A phenylalanine in a surface loop of acylphosphatase stands out at the site this nanobody covers. It forms a greasy patch with two methionines, beside a helix rich in charged residues. Every structure here is modelled, and every effect on binding reflects how a structure predictor rates the interface, with nothing measured.

Target sequence: MKKRLEAKVYGRVQVVMFRDFTQRNARKLGLTGFARNETDGTVWVVAEGEEEKLKLLLAKLNRGPMFARVEEVEIEWKEPSGKFRDFAIEYAN

Starting nanobody: ELQLVESGGGLVQAGGSLTVSCAASGRTSSIYSSGWSRQAPGKERELVAGITRRGRTPYADTVKGRFTISRDNAKNTLYLQMNSLKPEDTAMYYCAAELEVDDFDYEVYWGQGTQVTVSG

A model of the two together, with the target as the first chain:
């Protein structure tokens, strides 16, 4: 069943290739969406696809890439928008 | 296994330049990202620059515009060109690489470090 995962990742998670890590894992899992650095120091992740695959992505987010230290991941489950074609790295203004 | 060997550290005057290198051997085709971190005395290790398989290169704000990361895939070597060096750039510089191990896990390897000392 397709779902939407929205995640806010806390910790030492910016300038550590976290968004690249997220994109690579999401693409391997067939997920669409984006990851974005936020001004409060967190990483915002929106992913859509099969619920089982989204749970695997969430496990990856909790671990993080080699330079990261993930302290907490806040999540919400929502209905998918269906508007994403790939998994992108987005930038705040 | 992956082995990482740094070289090129040394003493340099403020305002000078230095290139450090990291030679990789072993499972180099499995590397999906690599980078440089540094640790100054009494400070936490911090990321200096990274490079992804697709070539994106994030930099710490403290080094943007002065440092350039690059790689030579034919030689399996990662470089950090450091220009306009400041005393606060003095640190042990470590090379690191993250290898993808199957679809479900990955491993991280670190070098032993190379010392960069910037004198005023």
């Amino acid at each position: 069943m397709k779902k939407r995962l929205e995640a806010k990742v806390y910790g030492r998670v910016q300038v550590v290739m976290f968004r690249d890590f997220t994109q690579r894992n999401a693409r391997k899992l067939g997920l669409t969406g984006f990851a974005r650095n936020e001004t409060d120091g967190t990483v915002w992740v929106v992913a859509e696809g099969e619920e089982e695959k989204l749970k695997l992505l969430l496990a990856k987010l909790n671990r993080g890439p080699m330079f990261a230290r993930v302290e907490e991941v806040e999540i919400e489950w929502k209905e998918p928008s269906g508007k994403f074609r790939d998994f992108a790295i987005e930038y705040a203004n | 296994e992956l082995q990482l060997v740094e070289s090129g550290g040394g003493l340099v005057q403020a305002g000078g330049s230095l290139t450090v290198s990291c030679a990789a051997s072993g499972r180099t085709s499995s590397i999906y990202s690599s980078g440089w971190s540094r640790q100054a005395p009494g400070k936490e290790r911090e990321l200096v620059a990274g490079i992804t398989r697709r070539g994106r290169t994030p930099y710490a704000d403290t080094v943007k515009g002065r440092f350039t990361i690059s790689r030579d895939n034919a030689k399996n070597t990662l470089y950090l060109q450091m220009n306009s060096l400041k005393p606060e750039d003095t640190a042990m510089y470590y090379c690191a690489a993250e290898l993808e191990v199957d679809d479900f896990d990955y491993e991280v390897y670190w070098g032993q470090g190379t010392q960069v000392t910037v004198s005023g």

Numbering is sequential along each chain, with no antibody scheme applied. At the start, binder S33, T52 and P58 rest on target M17, binder E98 and V108 on target M66, and binder L47, A96 and W110 on target F67. Along the helix, binder R56 pairs with target D20, and binder E100 with target R24 and K28. Each variant alters the binder and is built on, and compared with, the running best.

The first variant, Y59→R in CDR2 with D102→N in CDR3, leaves computed binding about level. Either residue at 59 only grazes target V15, and neither residue at 102 holds a lasting contact. The starting design remains the running best.

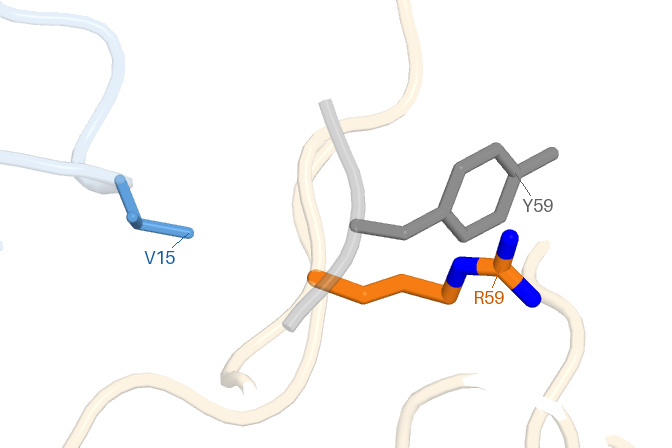
Y59→R near target V15, with the old side chain in gray, the new one in orange and the target's residues in blue. In every panel, a dashed line is a polar contact in that particular model; only those that persist from model to model count as bonds in the text.

T52→H in CDR2 with Y106→I in CDR3 is predicted to weaken binding. The threonine lies against target M17 and D20, and the tyrosine against target F21 and R63. The variant cannot be placed reliably, so its contacts are unknown. Histidine may crowd its site, or isoleucine may cover less surface than the ring it replaces.

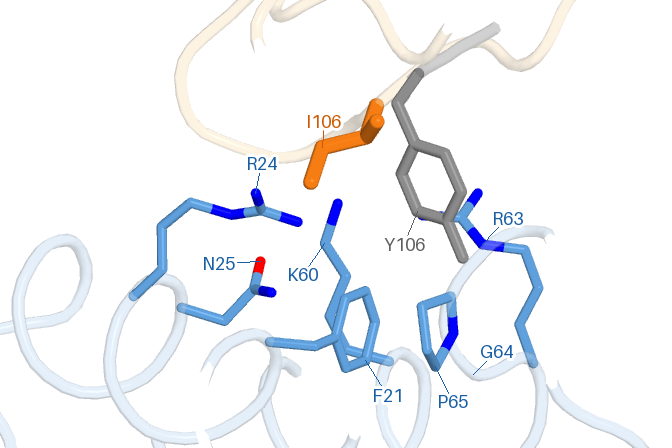
Y106→I among target residues including F21, N25 and R63.

The calculation disfavors G50→E in CDR2 with Y106→F, and the binding geometry becomes uncertain. Binder G50 just brushes target M17, so glutamate might push a charge toward a nonpolar surface. The tyrosine loses its hydroxyl at the same time, and the two effects cannot be separated.

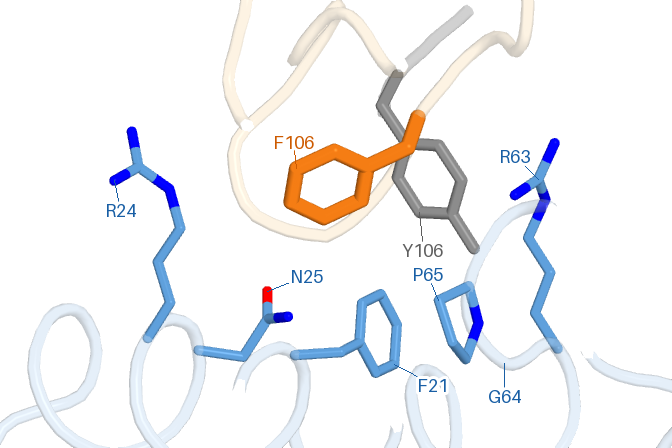
Y106→F laid onto the earlier design's pose, near target F21, N25 and R63.

With R54→Y in CDR2 and E100→R in CDR3, computed binding goes down. No dependable pose emerges, but the old contacts suggest a reason. Tyrosine removes a positive charge near target R27, while arginine puts one where glutamate had salt bridges to target R24 and K28. That reversal plausibly outweighs any relief.

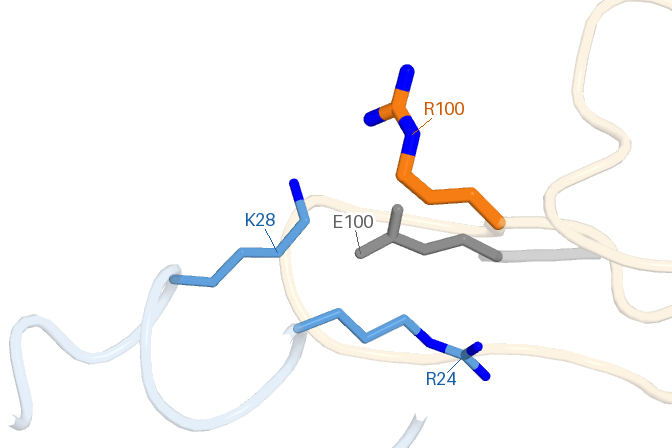
E100→R beside target R24 and K28.

S33→M in CDR1 with A96→I in CDR3 is expected to reduce affinity. The small original residues sit against target M17 and F67, respectively. Enlarging both may overfill the space over the greasy patch, though the variant's placement is too uncertain to show this.

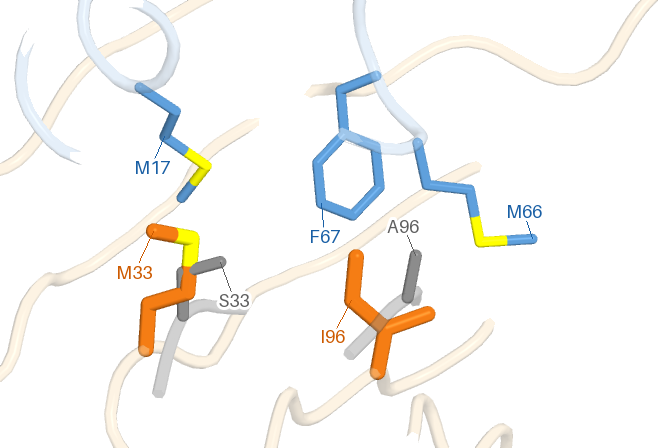
S33→M and A96→I with target M17, M66 and F67.

Pairing S33→K with Y106→F also lowers computed binding and leaves the pose unresolved. Lysine would bring a charge beside target M17, which seems a poor match. However, Y106→F has now appeared in two disfavored variants and could contribute to both. The starting design is still the running best.

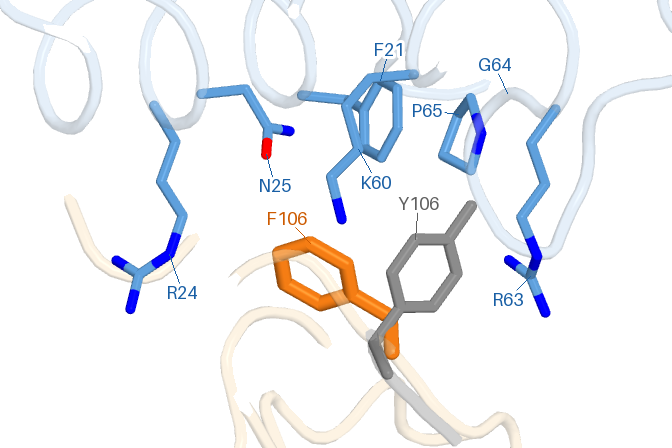
Y106→F superimposed on the earlier design's pose, with target F21, N25, K60 and R63.

E98→Q with F104→L, both in CDR3, is predicted to strengthen binding. Glutamine keeps the contact with target M66 and the hydrogen bond to its backbone. Leucine keeps a backbone hydrogen bond to target K60 and adds packing against target L29, while the backbone of binder D103 gains a hydrogen bond to target K28. A neutral amide may suit the nonpolar loop, and leucine may fit the helix more snugly. Both substitutions are carried forward.

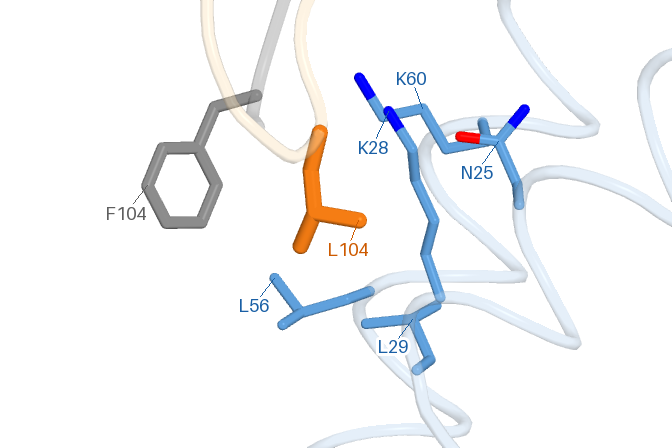
F104→L with target N25, K28, L29 and K60.

S34→T in CDR1 with R56→L in CDR2 makes little difference to computed binding. Position 34 stays at the fringe of the patch. Leucine still leans on target D20, giving up the salt bridge but also removing a like charge near target R19, and binder T52 loses its contact with D20. These changes may roughly cancel, and neither substitution is kept.

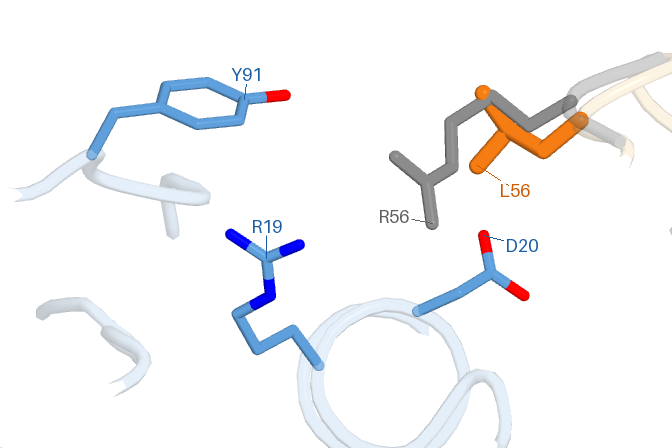
R56→L with target R19, D20 and Y91.

Computed binding falls steeply with G50→Y and A96→M. In the running best, the glycine skims target M17 and the alanine is tucked against target M66 and F67. The variant finds no trustworthy pose, perhaps because one or both large side chains hold the patch away from the binder.

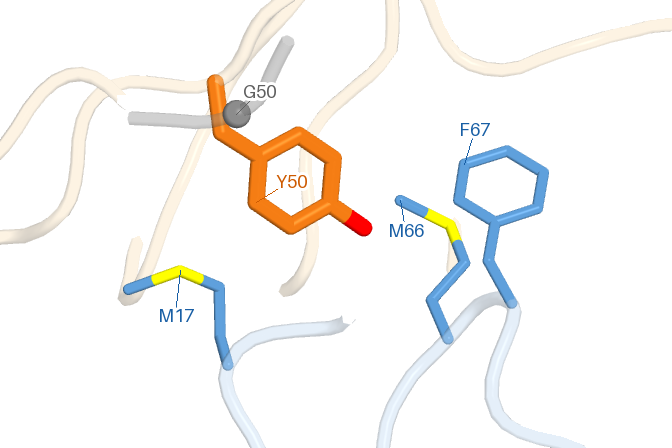
G50→Y facing target M17, M66 and F67.

Y32→F, alone in CDR1, is disfavored by the calculation. The tyrosine lies against target R24, and removing just its hydroxyl leaves the complex poorly defined. The hydroxyl therefore seems useful, although the contacts at this stage do not explain why.

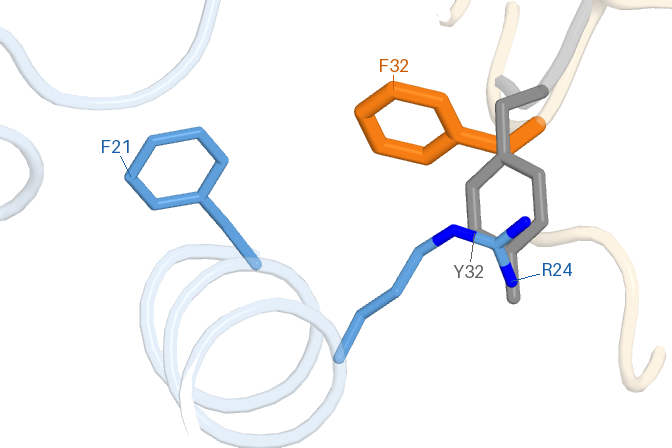
Y32→F beside target F21 and R24.

The single substitution Q98→N is expected to reduce affinity greatly. Asparagine retains the amide but is one carbon shorter, and the variant has no reliable placement. Glutamate and glutamine both reach the backbone of target M66, so side-chain length probably matters here.

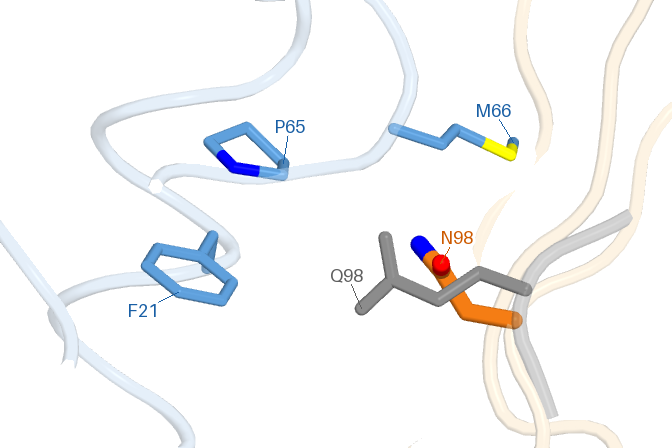
Q98→N with target F21, P65 and M66.

The single substitution R53→D in CDR2 is expected to enhance affinity. Arginine holds a positive charge close to target R24, whereas aspartate forms a salt bridge with it. Turning repulsion into attraction is the likely reason for the gain. CDR3 also resettles: binder E100 packs against target K28, and target N25 gains packing from binder L104 and a hydrogen bond from binder Y106. In exchange, binder D103 loses its bond to target K28, and binder D105 and Y106 lose their polar links to target R63. This becomes the running best.

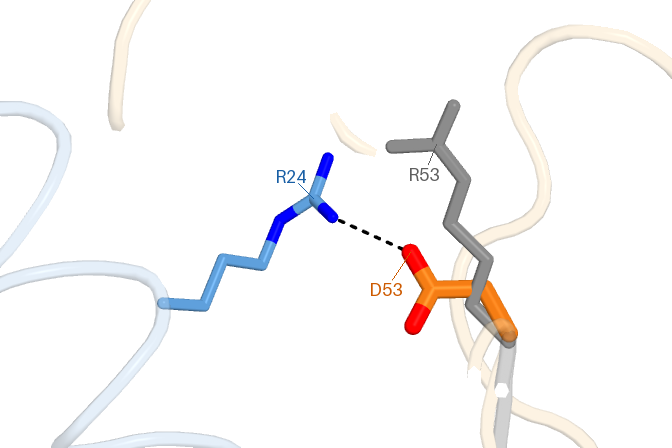
R53→D next to target R24.

T52→S with E100→A is strongly disfavored by the calculation. Serine, lacking threonine's methyl group, hardly reaches target M17 and D20, and alanine abandons the salt bridges to target R24 and K28. Binder L104 and Y106 also lose their hold on target N25. New hydrogen bonds from binder R54 and D103 apparently do not compensate, and R54 now sits near the like charge of target R24. Either truncation could account for the drop.

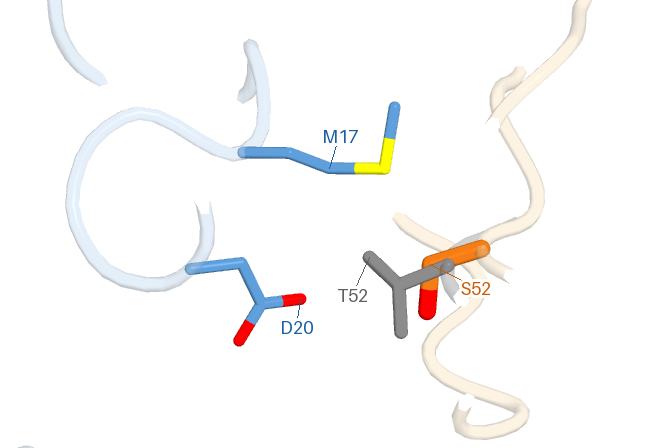
T52→S with target M17 and D20.

Computed binding goes up with S33→I and R56→L. Where serine meets only target M17, isoleucine spans M17, M66 and F67. Leucine stays against target D20 without a salt bridge, and binder T52 again slips off that residue. D20 instead pairs with binder R54 and accepts a hydrogen bond from binder Y32, which also bonds to the backbone of target F21.

Since R56→L was earlier part of a neutral pair, fuller packing at 33 is the likelier source of the gain, though the background differs and nothing isolates it. Methionine and lysine there belonged to disfavored variants, which could reflect their longer chains or their partner substitutions. Both S33→I and R56→L join the running best.

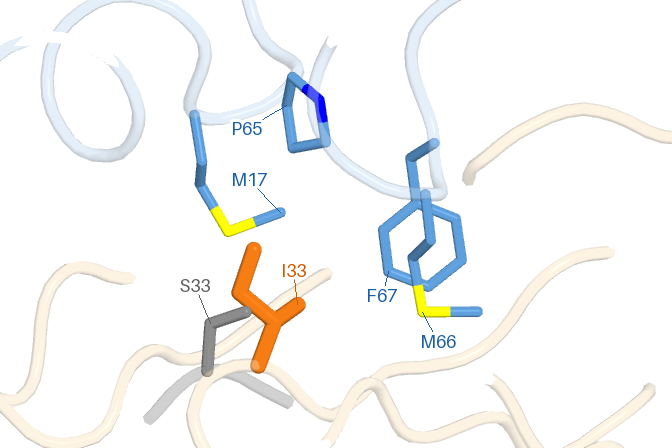
S33→I with target M17, P65, M66 and F67.

I51→Q with L56→T, both in CDR2, is predicted to weaken binding sharply. Position 51 makes only glancing contact with target M17 before and after, while threonine loses leucine's contact with target D20. Isoleucine at 51 usually points into a nanobody's core, so a polar replacement might also unsettle the loop.

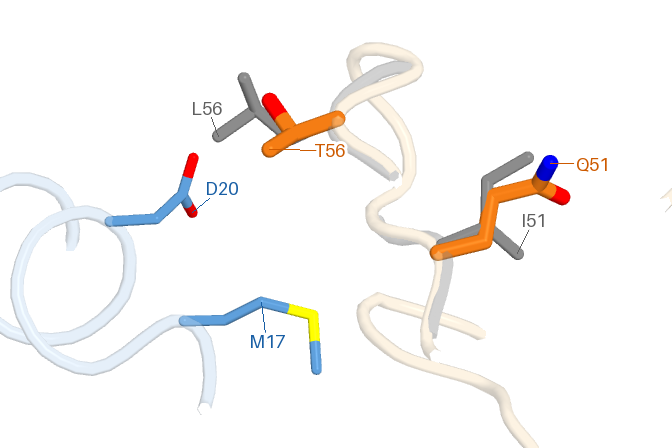
L56→T and I51→Q with target M17 and D20.

R54→S with Q98→E lowers computed binding. Serine gives up the salt bridge to target D20 and a hydrogen bond to target Q23, and binder Y32 loses its hydrogen bonds to target D20 and F21. Glutamate keeps the contacts with target P65 and M66 and even adds a salt bridge to target R63. The losses around D20 may dominate, but glutamate at 98 was also on the weaker side of the earlier comparison and may share the blame.

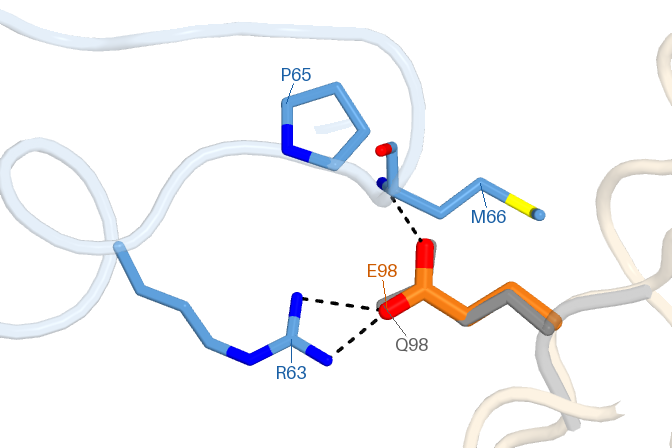
Q98→E with target R63, P65 and M66.

On its own, I51→N is disfavored by the calculation. Both residues merely brush target M17, so the contacts offer no explanation. As with glutamine, a loss of hydrophobic support beneath CDR2 is a reasonable guess.

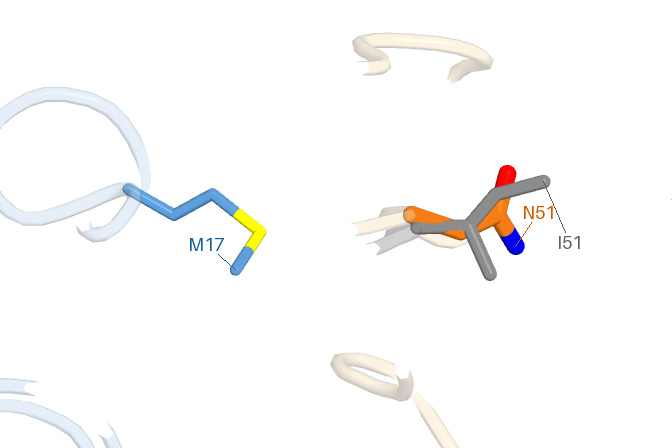
I51→N near target M17.

The best design overall carries S33→I, R53→D, R56→L, E98→Q and F104→L. It is predicted to bind far more strongly than the start, and its interface is modelled with confidence.

Final sequence: ELQLVESGGGLVQAGGSLTVSCAASGRTSSIYISGWSRQAPGKERELVAGITDRGLTPYADTVKGRFTISRDNAKNTLYLQMNSLKPEDTAMYYCAAQLEVDDLDYEVYWGQGTQVTVSG

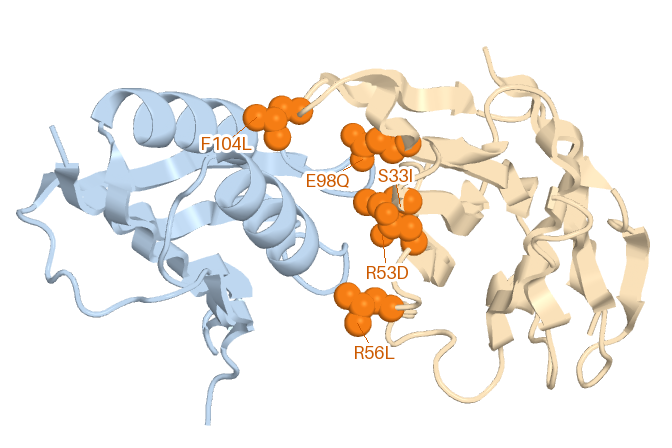
The whole final complex, with the target in pale blue, the binder in pale orange and the side chains that differ from the start as orange spheres.

Over the target's M17, M66 and F67, the predictions favor a closely fitted nonpolar surface. Binder I33 reaches all three, supported by L47, T52, P58, A96, V108 and W110. Binder position 98 appears to need glutamine's length to bond to the backbone of target M66.

Along the target's helix, they favor matching each charge locally. Acidic binder residues at 53 and 100 meet target R24, with E100 also reaching K28, while binder R54, Y32 and L56 gather around target D20. Leucine at binder 104 covers target N25, K28 and L29, and tyrosine at 106 packs against target F21 and hydrogen-bonds to N25.

The calculation argues most directly against shortening binder 98, removing the hydroxyl at 32, making 51 polar or leaving arginine at 53. From paired substitutions, and so less certainly, it also disfavors bulk at 50 and 96, charge at 33 or 50, and giving up T52, R54, E100 or Y106.